# Antibody mutations against a plasminogen kringle domain

Our target is a kringle domain of plasminogen from Notamacropus eugenii.

Target sequence: ECYEGKGENYRGTTSTTISGKKCQAWSSMTPHQHKKTPDNFPNADLIRNYCRNPDGDKSPWCYTMDPTVRWEFCNLEKC

Starting antibody Fv: VH: QVQLVQSGAEVKKPGASVKVSCKASGYTFTSHAFHWVRQAPGQGLEWMGRIHLEVDYIKYAPRLQDRVTMTRDTSTSTVYMELSSLRSEDTAVYYCARELQGIMQYWGQGTTVTVSS VL: DVVMTQSPLSLPVTLGQPASISCKSSQSLQVDPDLNLLNWFQQRPGQSPRRLIYWANTRSSGVPDRFSGSGSGTDFTLKISRVEAEDVGVYYCMQTGDETYTFGQGTRLEIK

Computed backbone of the complex, before any changes:
């Protein structure tokens, strides 16, 4: 369970952040409203709440289920 | 088409409770969150809270959290808002609304609740 | 709670002229560079509220293009380019940047 480069092609099933928070589903607006949805990023595999990198960030990330923390990088290592 | 139909008008005495229903049709009931918003006569809109149907996540406005309870019945596609310990200032039209993009989009017709001694 | 302040509270407008309504929040509603969690609703006399604009500048489906929203951070504006008789009603801003949603006080638009 690792990613290559910046993880833009990571398609694994990790759904926890570096601090141990659960990821919010990409199609959900709760707790965080956002525009990075499967419809807006059809080629980024924004399935369920899996960690992804749809926007060219440093590594895979997700919105968190903690309403006070919008997003974090995920608990994944570079290959 | 999404439709939200609310229960009829109610007249209550101070100290009583009221339970307003909102029946949803035209979509999968469990796929979106619902909000309750009230409006006292001649006044602005006040958000009361939000209930999510697929996850166990409910949020009440802090001013009302001691007196409001929101529930659901998926078998009848109905959400409920119950307000207890009624006061005259609770006289209002109570709206249910279903969200889209996380913001209220589809609104019920409103339910008038009158609290009078 | 996030406090939303609208101005003006009463807005008489001549038919066919532009109208502008200001909404200010007590804290920033900007959560991404292109995403501000400020929304606008219209309530015509005797009707339920209607969503006009969400995320500061996105028109809801079926809303005429004479309505537009702008602003970021704490300062937001709803504009109507040419007011029509059907635009009479009360306009509310509402923030969704916090878990507890709050409305502005409303702006009553009337034809003078």
């Amino acid at each position: 369970e690792c990613y290559e480069g910046k993880g833009e092609n990571y398609r694994g099933t990790t759904s926890t952040t570096i601090s141990g928070k659960k990821c919010q589903a990409w199609s959900s607006m709760t707790p965080h409203q956002h525009k990075k949805t499967p419809d807006n990023f059809p080629n980024a595999d924004l399935i369920r709440n899996y960690c992804r990198n749809p926007d060219g960030d440093k590594s895979p990330w997700c919105y968190t289920m903690d309403p006070t923390v919008r997003w974090e990088f995920c608990n994944l290592e570079k290959c | 088409q999404v439709q939200l139909v609310q229960s009829g008008a109610e007249v209550k005495k101070p100290g009583a409770s009221v339970k307003v229903s909102c029946k949803a049709s035209g979509y999968t009931f469990t796929s979106h969150a619902f909000h309750w918003v009230r409006q006292a006569p001649g006044q602005g809109l006040e958000w009361m809270g939000r209930i999510h149907l697929e996850v166990d996540y409910i949020k009440y406005a802090p001013r009302l959290q001691d007196r409001v309870t929101m529930t659901r019945d998926t078998s009848t596609s109905t959400v409920y808002m119950e307000l207890s310990s009624l006061r005259s200032e609770d006289t209002a039209v109570y709206y249910c609304a279903r969200e889209l993009q996380g913001i209220m989009q589809y609104w019920g017709q409103g339910t008038t609740v009158t609290v009078s001694s | 709670d996030v406090v939303m302040t609208q101005s003006p509270l009463s807005l008489p407008v001549t038919l066919g002229q532009p109208a502008s309504i200001s909404c200010k929040s007590s804290q920033s509603l900007q959560v991404d560079p292109d995403l501000n969690l400020l929304n606008w609703f219209q309530q015509r006399p005797g009707q339920s509220p209607r969503r006009l604009i969400y995320w500061a500048n996105t028109r809801s489906s079926g809303v005429p293009d004479r309505f537009s929203g702008s602003g970021s951070g704490t300062d937001f504006t709803l504009k109507i380019s040419r007011v029509e008789a059907e635009d009479v009603g009360v306009y509310y801003c509402m923030q969704t940047g916090d878990e507890t949603y709050t409305f502005g006080q409303g702006t009553r638009l009337e034809i003078k």

Nothing here is measured in a lab: every structure and every effect is a computed prediction.

## The Thr30 and Lys35 flanks

We begin with HC Y57F. (HC and LC mark the antibody's heavy and light chains, each numbered sequentially; unmarked residues are the target's.) HC Tyr57 rests against Thr30. As a result of the mutation, predicted affinity holds. Phenylalanine also reaches Pro31, Met65 and Pro67, while LC Asp34 loses its salt bridge to Lys35. The hydroxyl seems dispensable, but we only carry improvements forward, so our running best, the parent sequence, stands.

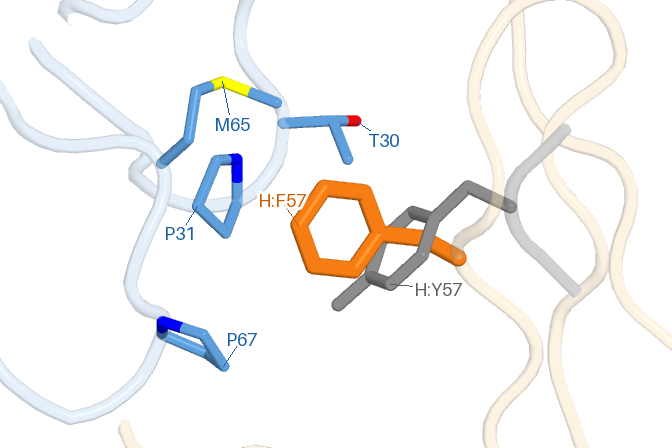
HC Y57F beside Thr30, Pro31, Met65 and Pro67, with the old side chain gray, the new one orange and the target blue. Each close-up shows one of several predicted models, with close polar atoms joined by dashes; the description keeps to bonds found in a majority of the models.

Next come HC Q105E with LC L35M, D98G and E99W. LC Leu35 touches His34 and Lys35, LC Glu99 touches Pro67, and the others have no lasting contact. Once these are in place, the antibody is predicted to bind more loosely. The methionine adds Gln33, the tryptophan trades Pro67 for Thr68, and the Lys35 salt bridge goes. We can't single out a cause.

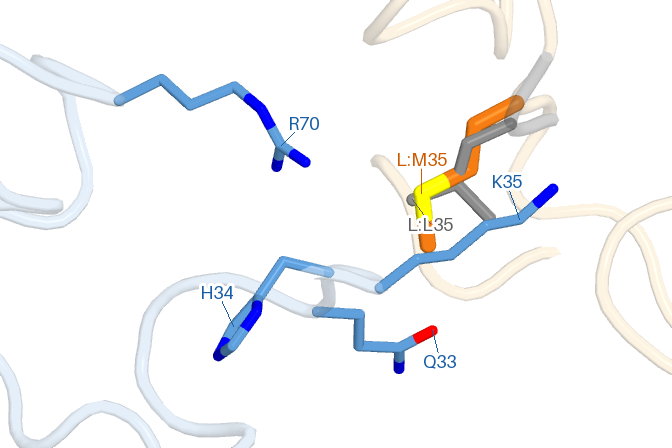
LC L35M with Gln33, His34, Lys35 and Arg70.

## Around Gln33

Now take HC I103H, where the isoleucine in CDR-H3 lies against Gln33. With this mutation, computed affinity drops sharply. Histidine only grazes Gln33, which loses its hydrogen bonds to HC Gly102 and LC Tyr101. A flat, polar ring probably fits this space poorly and unsettles its neighbors.

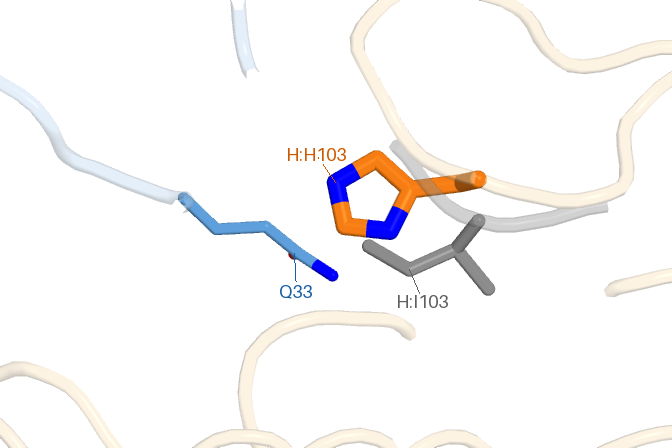
HC I103H next to Gln33.

Next door, HC G102V replaces a glycine whose backbone hydrogen-bonds to Gln33. As a result, predicted affinity falls steeply. Valine just brushes Met29, and both that bond and the one from LC Tyr101 vanish. The loop may need glycine's small size or backbone freedom.

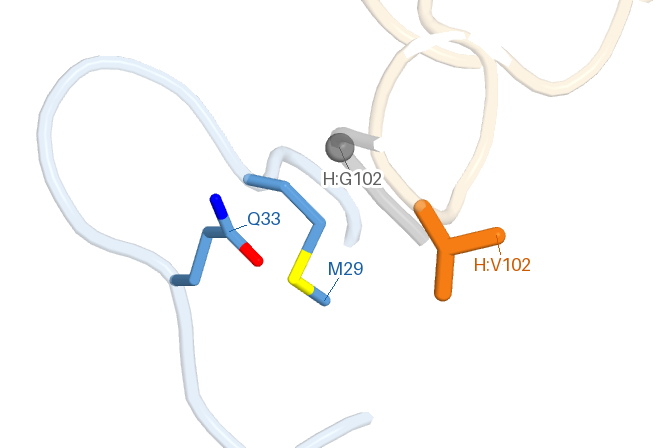
HC G102V with Met29 and Gln33.

In CDR-L3, LC T96S trims a methyl from a threonine that hydrogen-bonds to Gln33. Once serine is in, the modelled antibody binds slightly more tightly, and this becomes the parent sequence. Serine keeps the bond and adds a backbone one, although HC Gly102 and HC Ile103 loosen their hold on Gln33. Perhaps the smaller residue lets Gln33 settle toward the light chain.

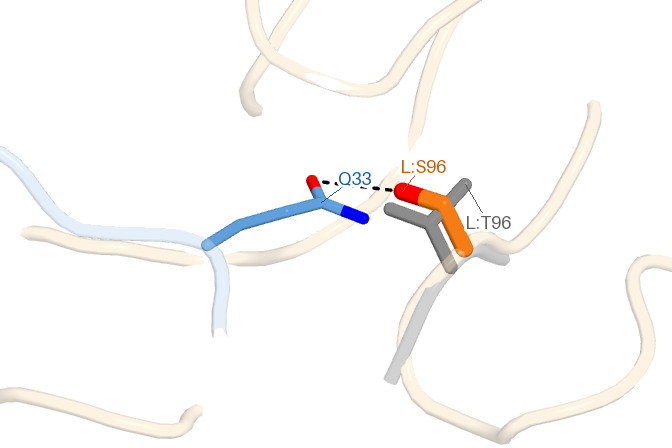
LC T96S beside Gln33.

## Arg70 and the loops near Met29

What about LC V31E, where valine leans on Arg70? In that event, we can expect much lower affinity. Glutamate does form a salt bridge with Arg70, but the Lys35 bridge disappears, as does LC Glu99's contact with Pro67. A third acid beside LC Asp32 and LC Asp34 may disturb CDR-L1, so an attractive pair can cost more than it earns.

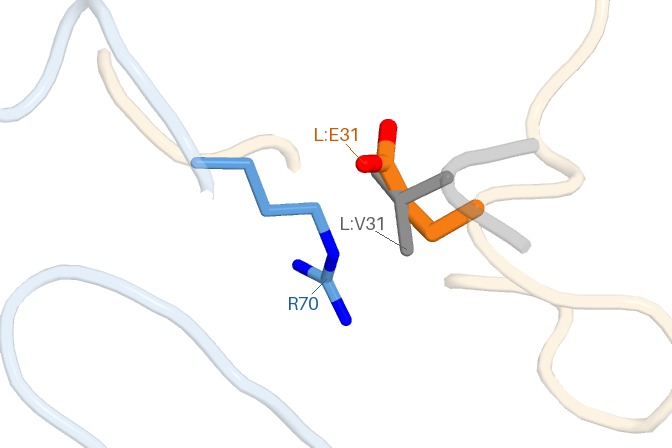
LC V31E facing Arg70.

This step combines HC H32N, Q101N and I103L with LC T58K. HC Gln101 skims Met29 and Gln33, HC Ile103 skims Gln33, and the other two make no regular contact. The result is a large decrease in predicted affinity. Leucine sits against Gln33, but the new lysine lies near Lys35. Repulsion between those positive charges is plausible, though we never see it in isolation.

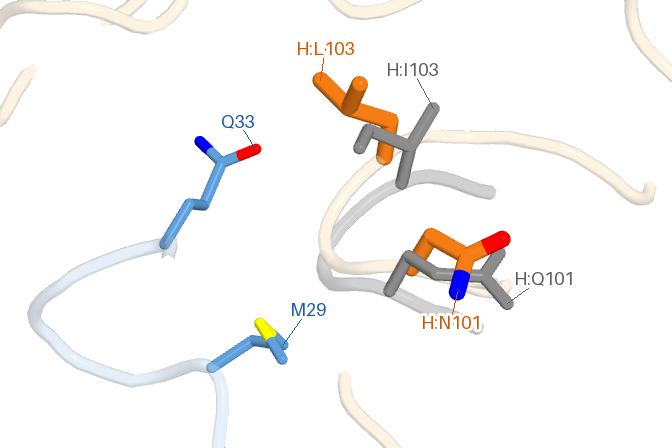
HC Q101N and I103L with Met29 and Gln33.

Now consider HC Y57L and G102M with LC D34W and S96N. The tyrosine touches Thr30 and Pro31, the glycine brushes Met29 and Gln33, the aspartate pairs with Lys35, and the serine bonds to Gln33. Once all four are replaced, predicted binding is far looser. No reliable pose emerges, so we have no contacts to interpret, though losing this glycine was already costly alone.

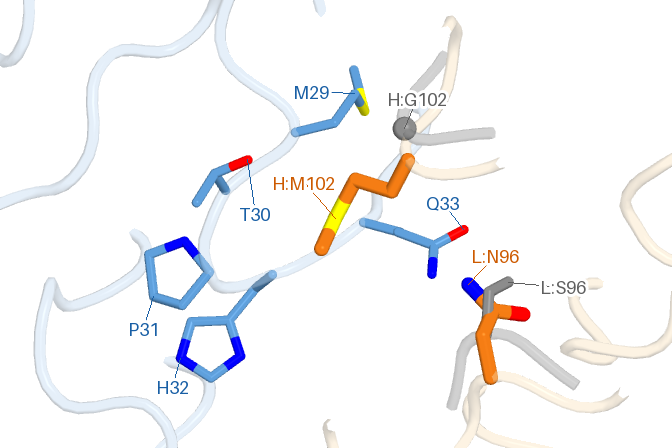
HC G102M and LC S96N with the target stretch from Met29 to Gln33.

HC Q101E puts a charge on a residue that only just reaches Met29 and Gln33. In this case, affinity will probably stay put. Glutamate is equally peripheral, which likely explains the indifference, and we keep the parent sequence.

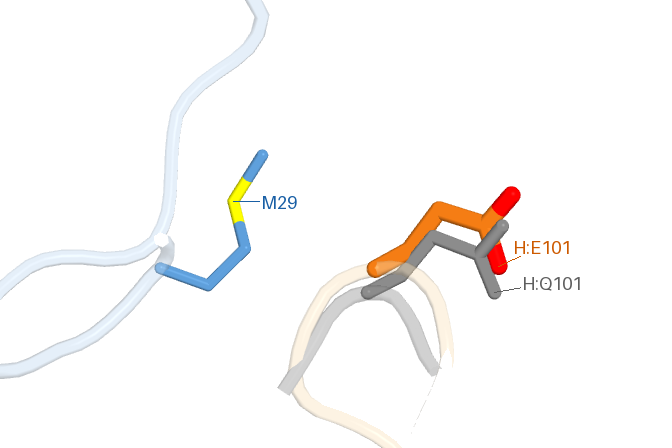
HC Q101E near Met29.

## The Thr30, Pro31 and Pro67 patch and its neighbors

Here we make HC A33G, V55I and Y57F, plus LC D98S. Only the tyrosine has steady partners, Thr30 and Pro31. As a result of these mutations, predicted affinity rises slightly, and all four enter the parent sequence. HC Ile55 now meets Thr30, HC Phe57 adds Pro67, and the glycine and serine stay clear of the target. Broader nonpolar packing may help, but the credit belongs to the group.

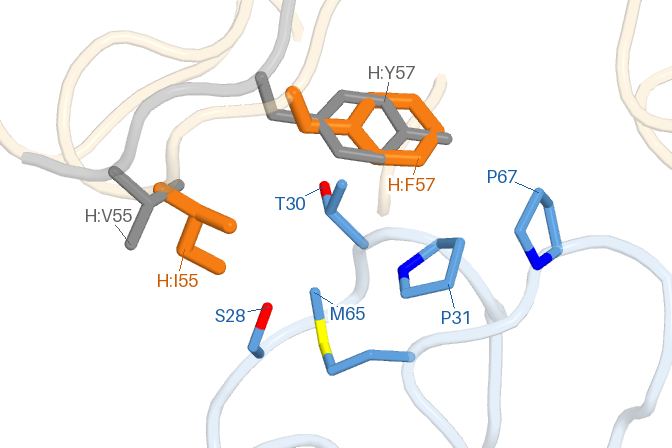
HC Y57F and V55I with Ser28, Thr30, Pro31, Met65 and Pro67.

HC Q101E returns on this background, where the glutamine still skims Met29 and Gln33. Once it is made, the antibody is expected to bind as before. Glutamate makes the same faint contacts, apparently with no partner for its charge, so glutamine stays.

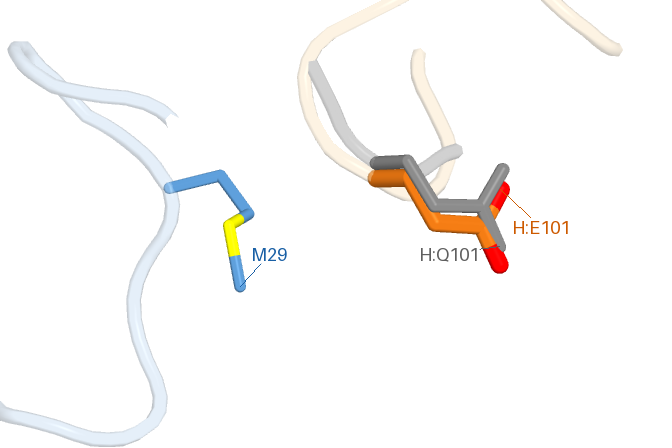
HC Q101E shown with Met29.

Then we have HC F57L and Q105A with LC E99W and Y101Q. The phenylalanine covers Thr30, Pro31 and Pro67, HC Gln105 has no stable partner, the glutamate touches Pro67 and Thr68, and the tyrosine bonds to Gln33. With this set, affinity will probably decrease. Leucine hardly reaches Thr30 and LC Gln101 is out of contact, while tryptophan takes over the phenylalanine's patch. Covering that patch from the light chain apparently doesn't compensate for the other changes.

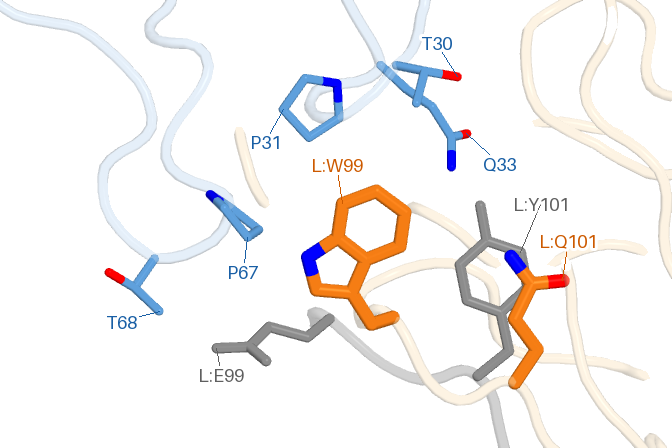
LC E99W and Y101Q with Thr30, Pro31, Gln33, Pro67 and Thr68.

Another step joins HC Q101L to LC D32K, S96Q and Y101N. HC Gln101 is marginal, LC Asp32 forms a salt bridge with Arg70, and the serine and tyrosine both bond to Gln33. As a result, computed affinity plunges, and the pose is too uncertain to read. Reversing a charge opposite Arg70 and disturbing two partners of Gln33 could both contribute.

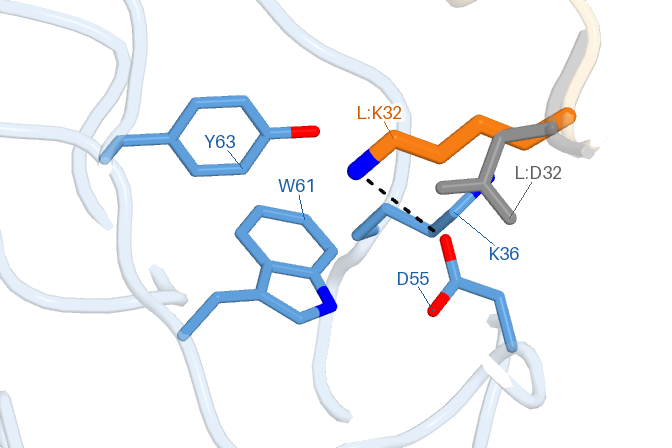
LC D32K, with the parent overlaid on the variant's pose, near Lys36, Asp55, Trp61 and Tyr63.

LC S96T restores threonine where serine makes two hydrogen bonds to Gln33. Once it is back, modelled binding is about the same, and we retain serine. Gln33 loses its backbone bond here and its bond to LC Tyr101, but regains HC Gly102. Serine's earlier edge seems small and dependent on context.

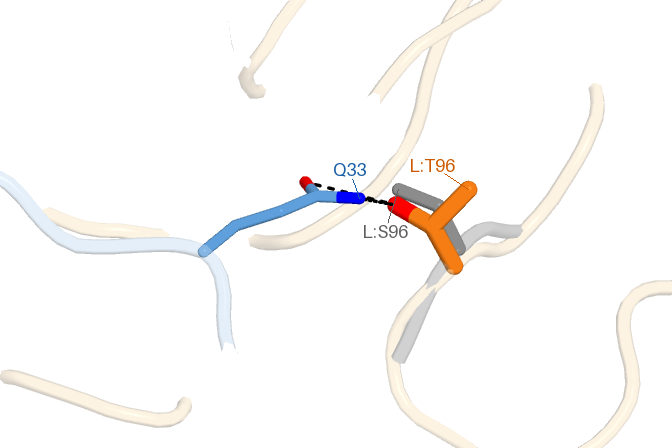
LC S96T beside Gln33.

HC F57I removes the ring lying over Thr30, Pro31 and Pro67. With isoleucine there, affinity will probably change little, so phenylalanine remains. Isoleucine touches only Thr30, which gains a hydrogen bond from HC His52. That suggests the ring's proline contacts are optional.

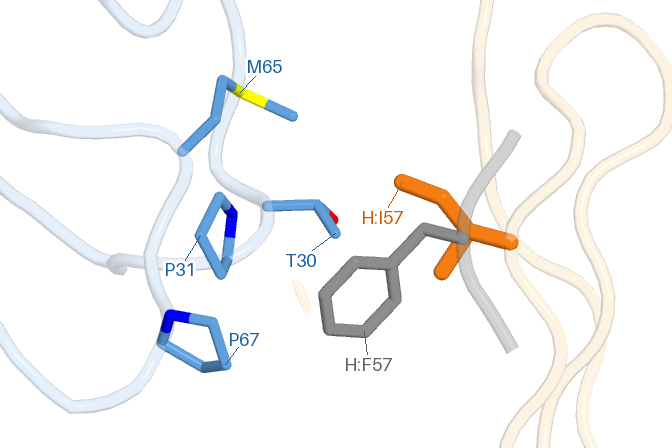
HC F57I with Thr30, Pro31, Met65 and Pro67.

## The light chain between Gln33 and Pro67

Now take HC G102V with LC V31Y, W55Y and Y101L. The glycine brushes Met29 and Gln33, and the valine meets Arg70. The tryptophan lies against Met29, Gln33 and Lys35, and both it and LC Tyr101 hydrogen-bond to Gln33. The result is a large fall in predicted affinity, with no trustworthy pose. HC G102V was damaging alone and might suffice, so we learn little about the other three.

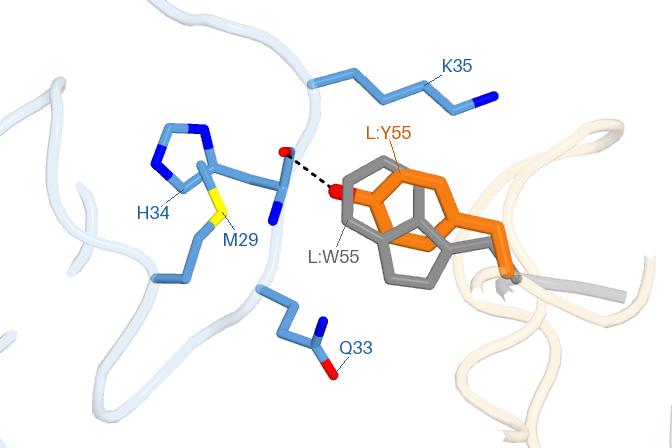
LC W55Y with Met29, Gln33, His34 and Lys35.

LC Y101H changes only the tyrosine that bonds to Gln33. Once histidine is in, the antibody is predicted to bind more tightly, giving us a new parent sequence. Histidine itself makes no lasting contact, but LC Ser98 now rests on Pro31 and Pro67 and hydrogen-bonds to the Pro67 backbone. The benefit looks indirect: a smaller ring may let CDR-L3 move closer.

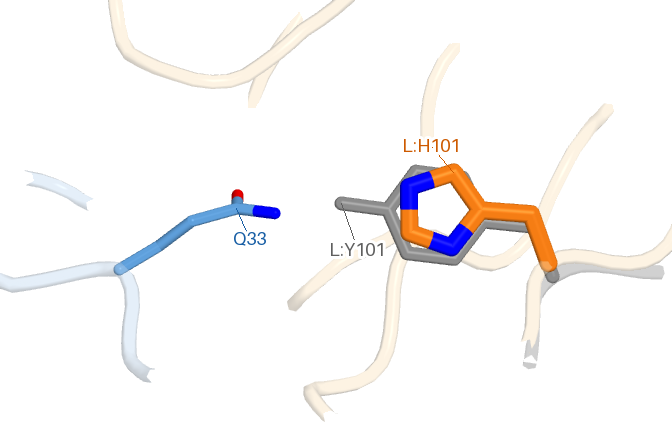
LC Y101H near Gln33.

LC S98D puts aspartate back where serine touches Pro31, His32 and Pro67. In that event, expected affinity decreases, and serine stays. Aspartate gains a hydrogen bond to His32 but loses Pro67 entirely, and HC Ile103 slips off Gln33. A small, neutral hydroxyl seems better suited to the Pro67 backbone, whose carbonyl needs a donor that a carboxylate can't supply.

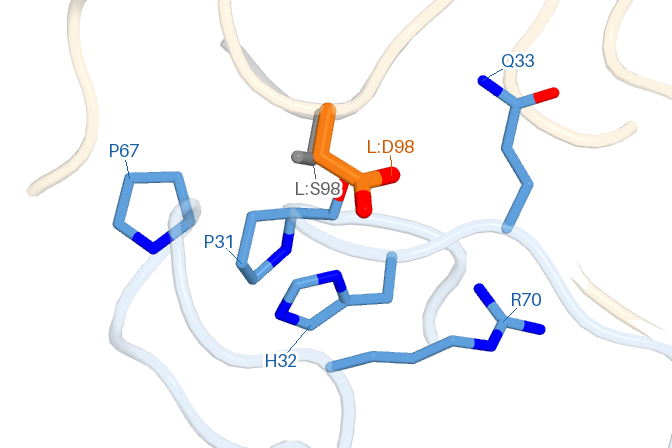
LC S98D with Pro31, His32, Gln33, Pro67 and Arg70.

## The whole interface

The best design in this series carries HC A33G, V55I and Y57F with LC T96S, D98S and Y101H. Its predicted binding is far better than the starting antibody's.

Final sequence: VH: QVQLVQSGAEVKKPGASVKVSCKASGYTFTSHGFHWVRQAPGQGLEWMGRIHLEIDFIKYAPRLQDRVTMTRDTSTSTVYMELSSLRSEDTAVYYCARELQGIMQYWGQGTTVTVSS VL: DVVMTQSPLSLPVTLGQPASISCKSSQSLQVDPDLNLLNWFQQRPGQSPRRLIYWANTRSSGVPDRFSGSGSGTDFTLKISRVEAEDVGVYYCMQSGSETHTFGQGTRLEIK

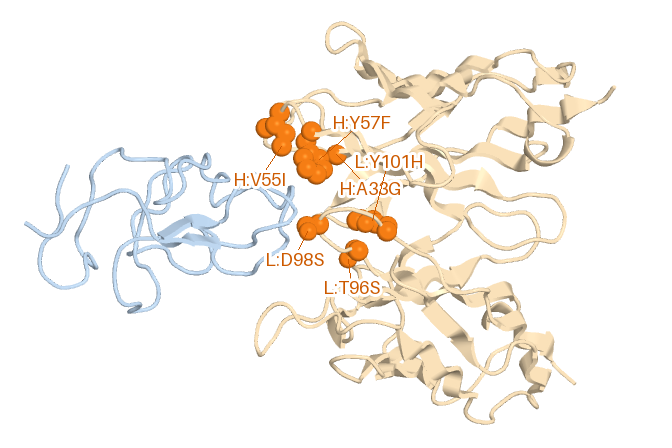
The final complex, with the target pale blue, the antibody pale orange and side chains that differ from the start as orange spheres.

So what does this target want? The predictions favor a close fit around Gln33, with hydrogen bonds from LC Trp55 and a small hydroxyl residue at LC 96, and aliphatic packing from LC Leu37 and HC Ile103. Beside these, they favor glycine at HC 102 and histidine over tyrosine at LC 101.

At Thr30, HC His52 is joined by nonpolar side chains at HC 55 and 57, and the latter needn't be aromatic. Alongside LC His101, serine at LC 98 suits Pro31 and Pro67 better than aspartate does. Arg70 is met by nonpolar LC Val31 and acidic LC Asp32, while Lys35 keeps a backbone hydrogen bond with LC Asp34, whose salt bridge appears optional.

The predictions argue against bulk at HC 102, histidine at HC 103 and another acid at LC 31. Less certainly, since these changes only come in groups, they also disfavor positive charges facing Lys35 or Arg70.